The target is an ABM domain-containing protein from Exophiala: MPIPVLVTVYPESDKVSRVEELVKWVTEEVRKNEPAVSDYRSYEGRGDEPEHTVFMIFFHIENEEELHKRKSLPHHQHIAKVTDEEQLMRRPLKYVVLNGLTQWSR

The starting binder is a nanobody, numbered sequentially along its chain: QVQLQESGGGTVQPGGSLKLSCSAAPEYIYIIGTMGWFRQAPGQEREFVAGIFLGDGSTYYADSVKGRFTISRDNAMNAVYLQMNSVKAEDTAVYYCAANMIADEEALKNGRRYWGQGTQVTVSS

Structure prediction before any mutation:
């Protein structure tokens, strides 16, 4: 069964626009190059202060082995390199593998 | 801060074997490109020992340990291991786990790394 995953991105307060640009860019790379990923959504977390801004990316992935393999893909390596070179993040990305609890839709 | 936890250090006789373990906190294992081991003897600088790419499992070694040490991973356990065989007195050191988000050998050896606290290995008769 596909695995639901949440990724939280923690931009430095003066790098929010740059990180947003990268989130949009990587979203398209994932669509094109990661067929194991589905139901992909990203959000900016609204907060009272710029140092509390986060981006949250939610998706399903076919299995945990695919999740481990992603880090070596060119677009993920590009993000890792740019993040380091431009010092974009106040802390590393956080991955949480989720268990389904409830859902409904209108 | 990426948290790395080493274990498995201890005392071993020359020619013996020892297995070190390192785990990363679960929230970070999926973003780490390469992990590996460094060691530091008293009065020496830290030196690279072995590394592994977590995406495909390929490995790289310092010349001084090739053929004697093997690095491996267990993605299900979020762990990386260093199997030390045919140990010598000069292998005595504090062994440190290291990680880099970039999946590149040079990044682990010389880039901005995350470090564990270290585990002592002592080779003595």

All structures here, and all judgments of whether a swap helps, harms or preserves binding, are computed rather than measured.

What does Y28T/I102Q do to the starting design, the first template?

Result: The variant ranks worse. In the binder's CDR1 loop, Tyr28 rests on target Pro92, whereas the smaller threonine finds no lasting contact. In CDR3, Gln102 still meets target Ala80 and Lys81, though its polar side chain may suit them less than isoleucine does.

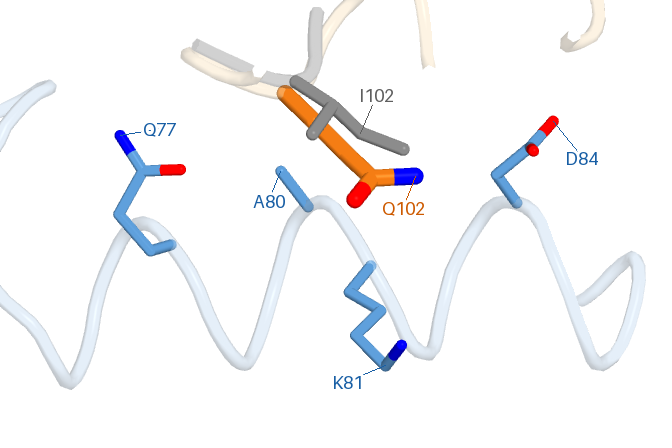
The I102Q swap, old side chain in gray and new in orange, with target Gln77, Ala80, Lys81 and Asp84 in blue. These views use one predicted model apiece and draw its polar contacts as dashes; the text goes by what most predictions agree on, which may be fewer bonds.

How does I29L/R112G compare with the template?

Result: It is a predicted loss. Ile29 in CDR1 hydrogen-bonds through its backbone to target Lys71, and Arg112 in CDR3 forms a salt bridge with target Asp84. Glycine cannot supply that charge, but the variant cannot be placed reliably, so its contacts are unknown.

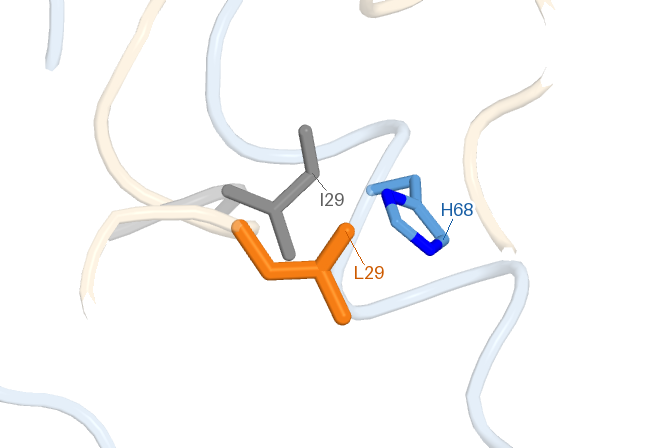
The I29L swap beside target His68.

What follows from E27Y/I31Y, both in CDR1?

Result: Binding is predicted to weaken greatly. In the template, Glu27 pairs backbone to backbone with target Tyr95, while Ile31 sits against target Pro92, Leu93 and Tyr95. A tyrosine may be too bulky for the latter spot, though the variant's placement is too uncertain to tell.

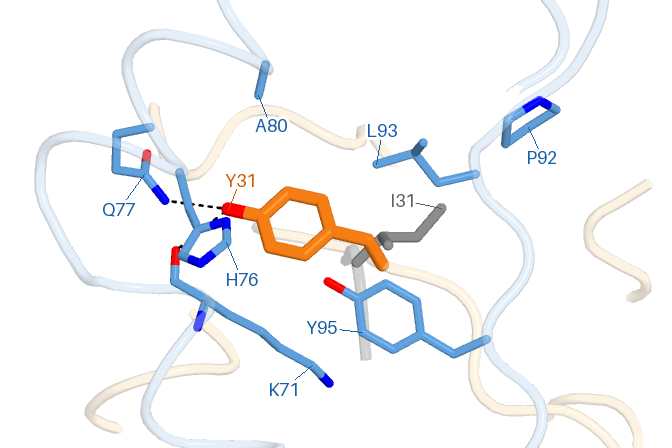
The I31Y swap among target residues including Pro92, Leu93 and Tyr95.

How does I31M/G55N fare?

Result: This pair is inferior by the score. Flexible methionine replaces the branched Ile31, and an amide is added in CDR2, where Gly55 only grazes the target helix around Ser72. No dependable model of the complex emerges, and neither swap can be blamed alone.

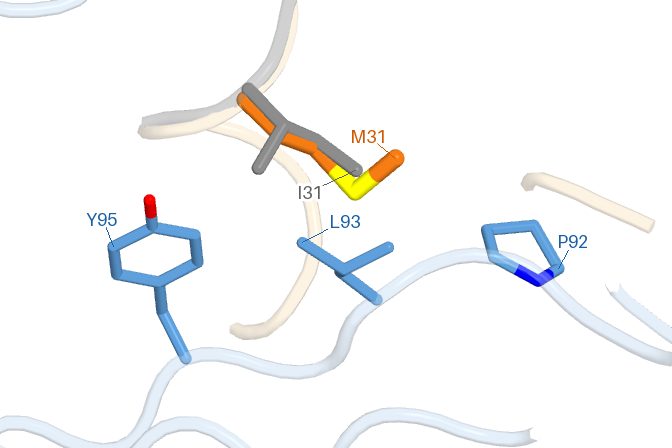
The I31M swap with target Pro92, Leu93 and Tyr95.

What is the effect of L54F/Y114R?

Result: The swaps are predicted to destabilize the complex. Leu54 in CDR2 leans on target Lys71, and Tyr114 in CDR3 on target Pro92. Arginine may be a poorer partner for proline than an aromatic ring, but without a reliable pose this is conjecture.

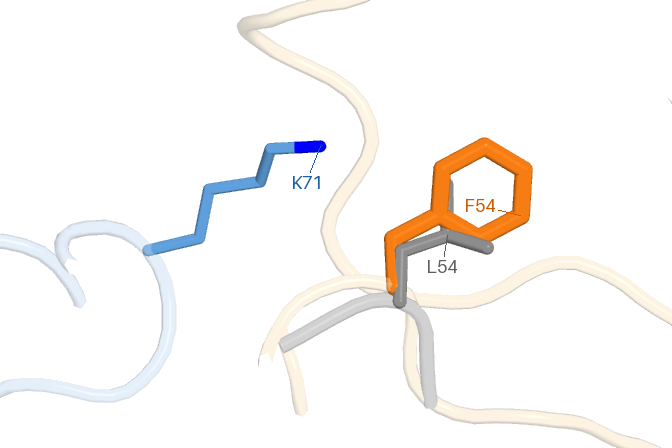
The L54F swap next to target Lys71.

Where does Y28S/I31V rank?

Result: It ranks worse than the template. Both smaller side chains lose touch with target Pro92, as does the binder's framework residue Val2, and the backbone bond from binder Glu27 to target Tyr95 disappears. Side-chain bulk here may help seat the neighboring parts of the binder.

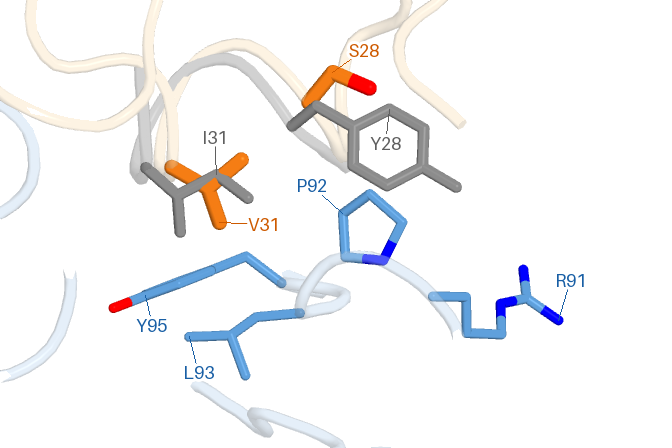
The Y28S/I31V swaps with target Arg91, Pro92, Leu93 and Tyr95.

What happens with E27W/G55Y?

Result: A loss is predicted. Binder Trp27 keeps the backbone bond to target Tyr95 and adds packing against it, while binder Tyr55 reaches target Ser72. These added contacts do not explain the decline.

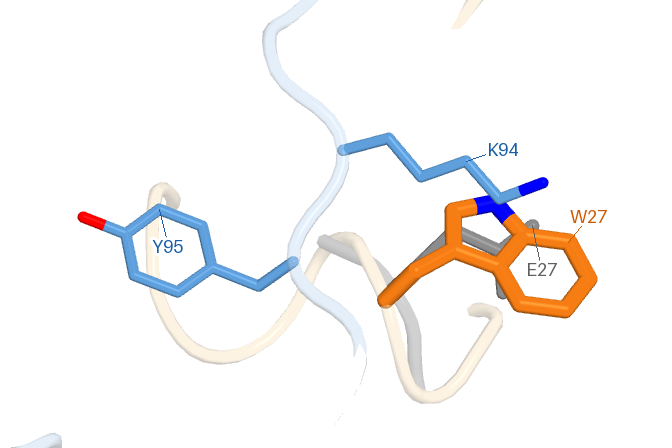
The E27W swap beside target Lys94 and Tyr95.

How does the template respond to G33A/M101F?

Result: The predicted gain is large, and this variant becomes the template. In CDR3, Phe101 lies on target Pro92 as methionine did, and its backbone now hydrogen-bonds to target Gln77. Ala33 in CDR1 only brushes target Lys71 and Gln77, and binder Ile31 loses its contact with Pro92. The aromatic ring may fit the proline better, or alanine may stiffen the loop; their contributions cannot be separated.

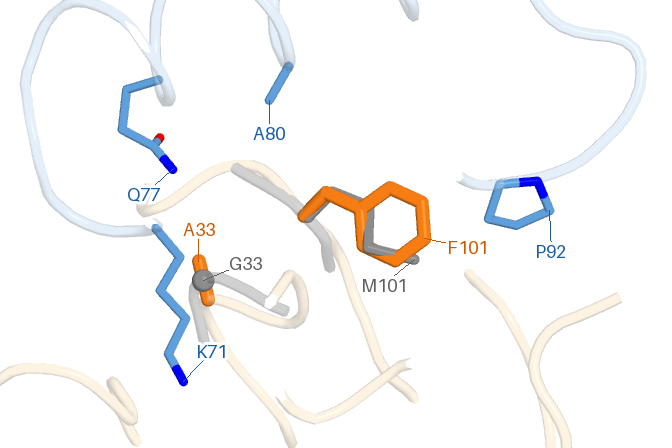
The G33A/M101F swaps with target Lys71, Gln77, Ala80 and Pro92.

What does G55N/D56G do in CDR2?

Result: It ranks better and is carried forward. Where binder Gly55 hardly reached the target, Asn55 hydrogen-bonds to target Ser72 and the backbone of target His68. Binder position 56 has no stable contact before or after. The new bonds plausibly help, although G55N also appeared in a losing variant, alongside I31M on the earlier template.

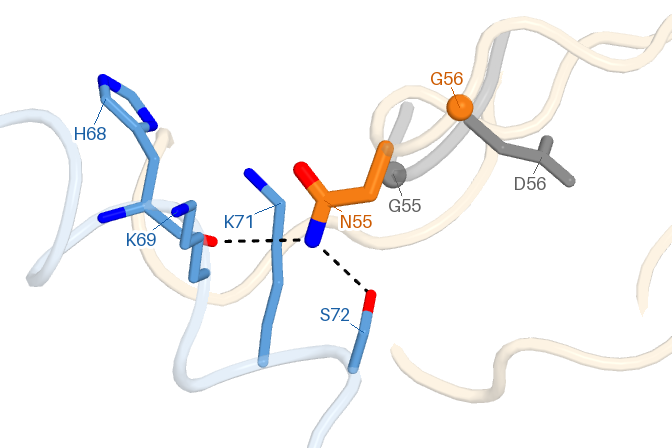
The G55N/D56G swaps near target His68, Lys69, Lys71 and Ser72.

How does I29H/I31L compare?

Result: Weaker binding is predicted. Binder His29 retains the backbone bond to target Lys71 but loses the packing that Ile29 makes on target His68 in this template. Binder Leu31 still meets target Leu93 and Tyr95, yet binder Glu27 lets go of Lys94 and Tyr95 on that strand, suggesting a shift in CDR1.

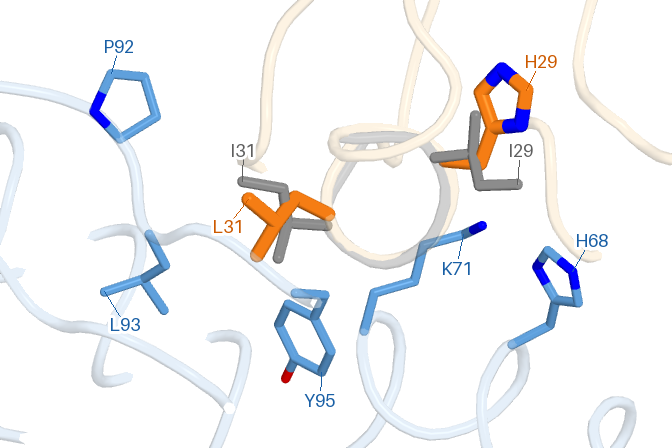
The I29H/I31L swaps with target His68, Lys71, Leu93 and Tyr95.

What comes of Y28P/D104S?

Result: The variant ranks far worse. It removes both the Tyr28 ring that covers target Pro92 and the charge of CDR3's Asp104, which pairs with target Lys81. Proline might also distort CDR1, but the modelled arrangement is too doubtful to show this.

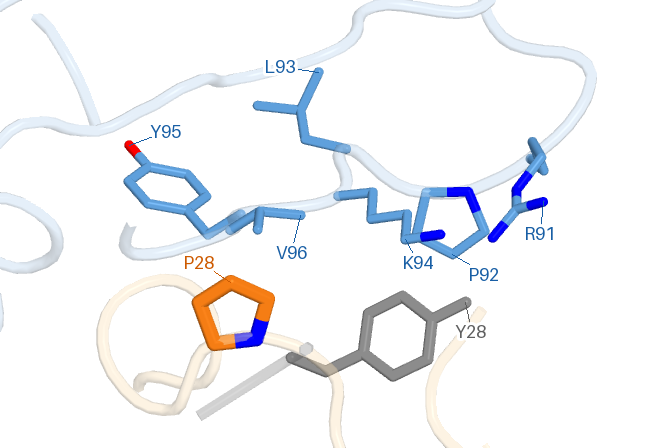
The Y28P swap, overlaid on the template's pose, with target Arg91 through Val96.

Where does A33P/N55G stand?

Result: It is far inferior by the score. Binder Pro33 gains packing on target Lys71, but the backbones of binder Ile29 and Ile32 lose their hydrogen bonds to that lysine. Returning to Gly55 removes the bonds to target His68 and Ser72, and framework Met77 also leaves His68. The loss of these polar anchors seems to outweigh the new packing.

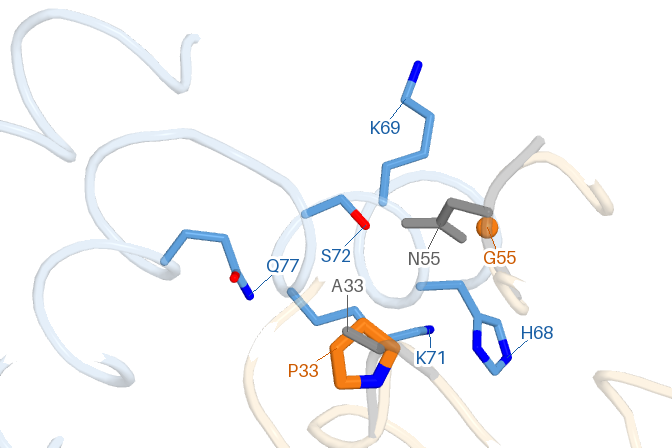
The A33P/N55G swaps with target His68, Lys71, Ser72 and Gln77.

What changes with I31L/I102F?

Result: The complex is predicted to be less stable. Binder Leu31 keeps the same partners, and Phe102 touches target Ala80, Lys81 and Asp84 just as isoleucine does. However, binder Tyr114 comes off target Pro92, so the altered shapes may disturb packing nearby.

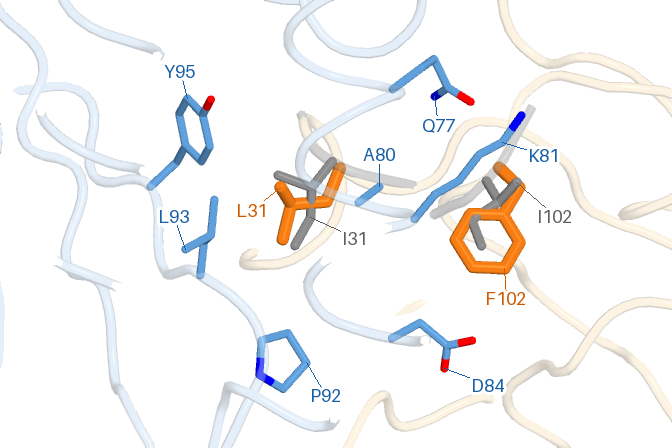
The I31L/I102F swaps with target Ala80, Lys81, Asp84, Leu93 and Tyr95.

How does E27F/R112Q perform?

Result: It ranks worse. Binder Phe27 stays against target Lys94 but lacks the backbone bond to Tyr95, and binder Gln112 gives up arginine's salt bridge and hydrogen bond to target Asp84. Framework Met77 also loses target His68. Binder Arg113 takes over the salt bridge and binder Asn55 reaches target Lys71, apparently without making up the difference.

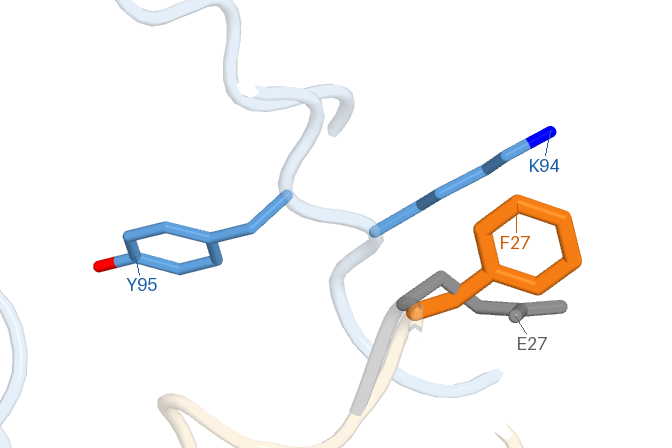
The E27F swap alongside target Lys94 and Tyr95.

What does Y30W/I32T do in CDR1?

Result: It brings a predicted loss. Binder Trp30 covers the same target residues as tyrosine (Glu64, Leu67, His68, Tyr95 and Val97) but makes no hydrogen bond to Glu64. Binder Thr32 preserves the backbone bond to target Lys71. The missing tyrosine hydroxyl is a plausible cause, though threonine may contribute.

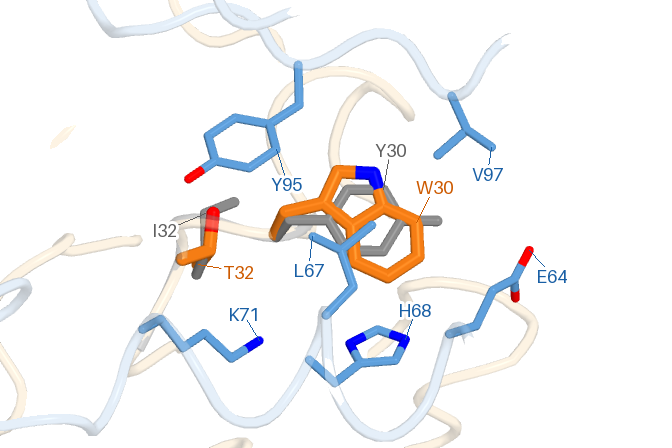
The Y30W/I32T swaps with target Glu64, Leu67, His68, Lys71, Tyr95 and Val97.

What is the effect of T34V/D104E?

Result: The variant is superior by the score and becomes the template. Position 34 in CDR1 has no persistent target contact with either side chain, and binder Glu104 keeps the salt bridge to target Lys81. The contacts leave the gain unexplained; glutamate's longer reach or an effect of valine within the binder could be responsible.

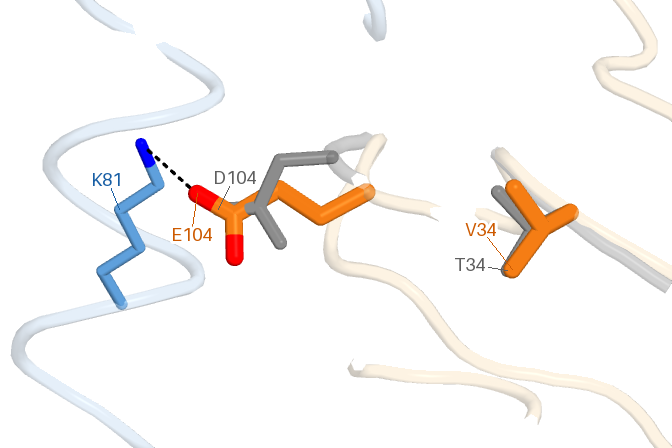
The T34V/D104E swaps with target Lys81.

The best design overall carries G33A/T34V/G55N/D56G/M101F/D104E, ranks far better than the start and has a confidently predicted interface: QVQLQESGGGTVQPGGSLKLSCSAAPEYIYIIAVMGWFRQAPGQEREFVAGIFLNGGSTYYADSVKGRFTISRDNAMNAVYLQMNSVKAEDTAVYYCAANFIAEEEALKNGRRYWGQGTQVTVSS

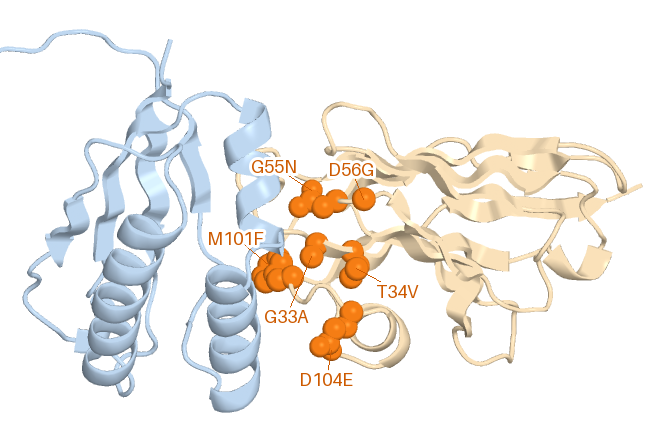
The whole final complex, target in pale blue and binder in pale orange, with side chains that differ from the start as orange spheres.

Against this target, the predictions favor aromatic rings around its Pro92, supplied by binder Tyr28, Phe101 and Tyr114. In CDR1 they favor Glu27 with its backbone paired to target Tyr95, Tyr30 bonding to target Glu64, and Ile31 against target Leu93 and Tyr95. The backbones of binder Ile29 and Ile32 hold target Lys71, with a small alanine at binder position 33.

Along the target's helices, the preferred binder has an amide at 55 for His68 and Ser72, backbone bonds from 101 and 103 to Gln77, and a branched hydrophobic residue at 102. It also matches charges, with Glu104 facing target Lys81 and Arg112 facing target Asp84.

The predictions disfavor variants that shrink Tyr28, replace Ile31, put proline at 28 or 33, put aromatics at 27, or remove those charges. Because swaps came in pairs, each preference is an inference, but added packing repeatedly fails to improve the ranking when hydrogen bonds are lost.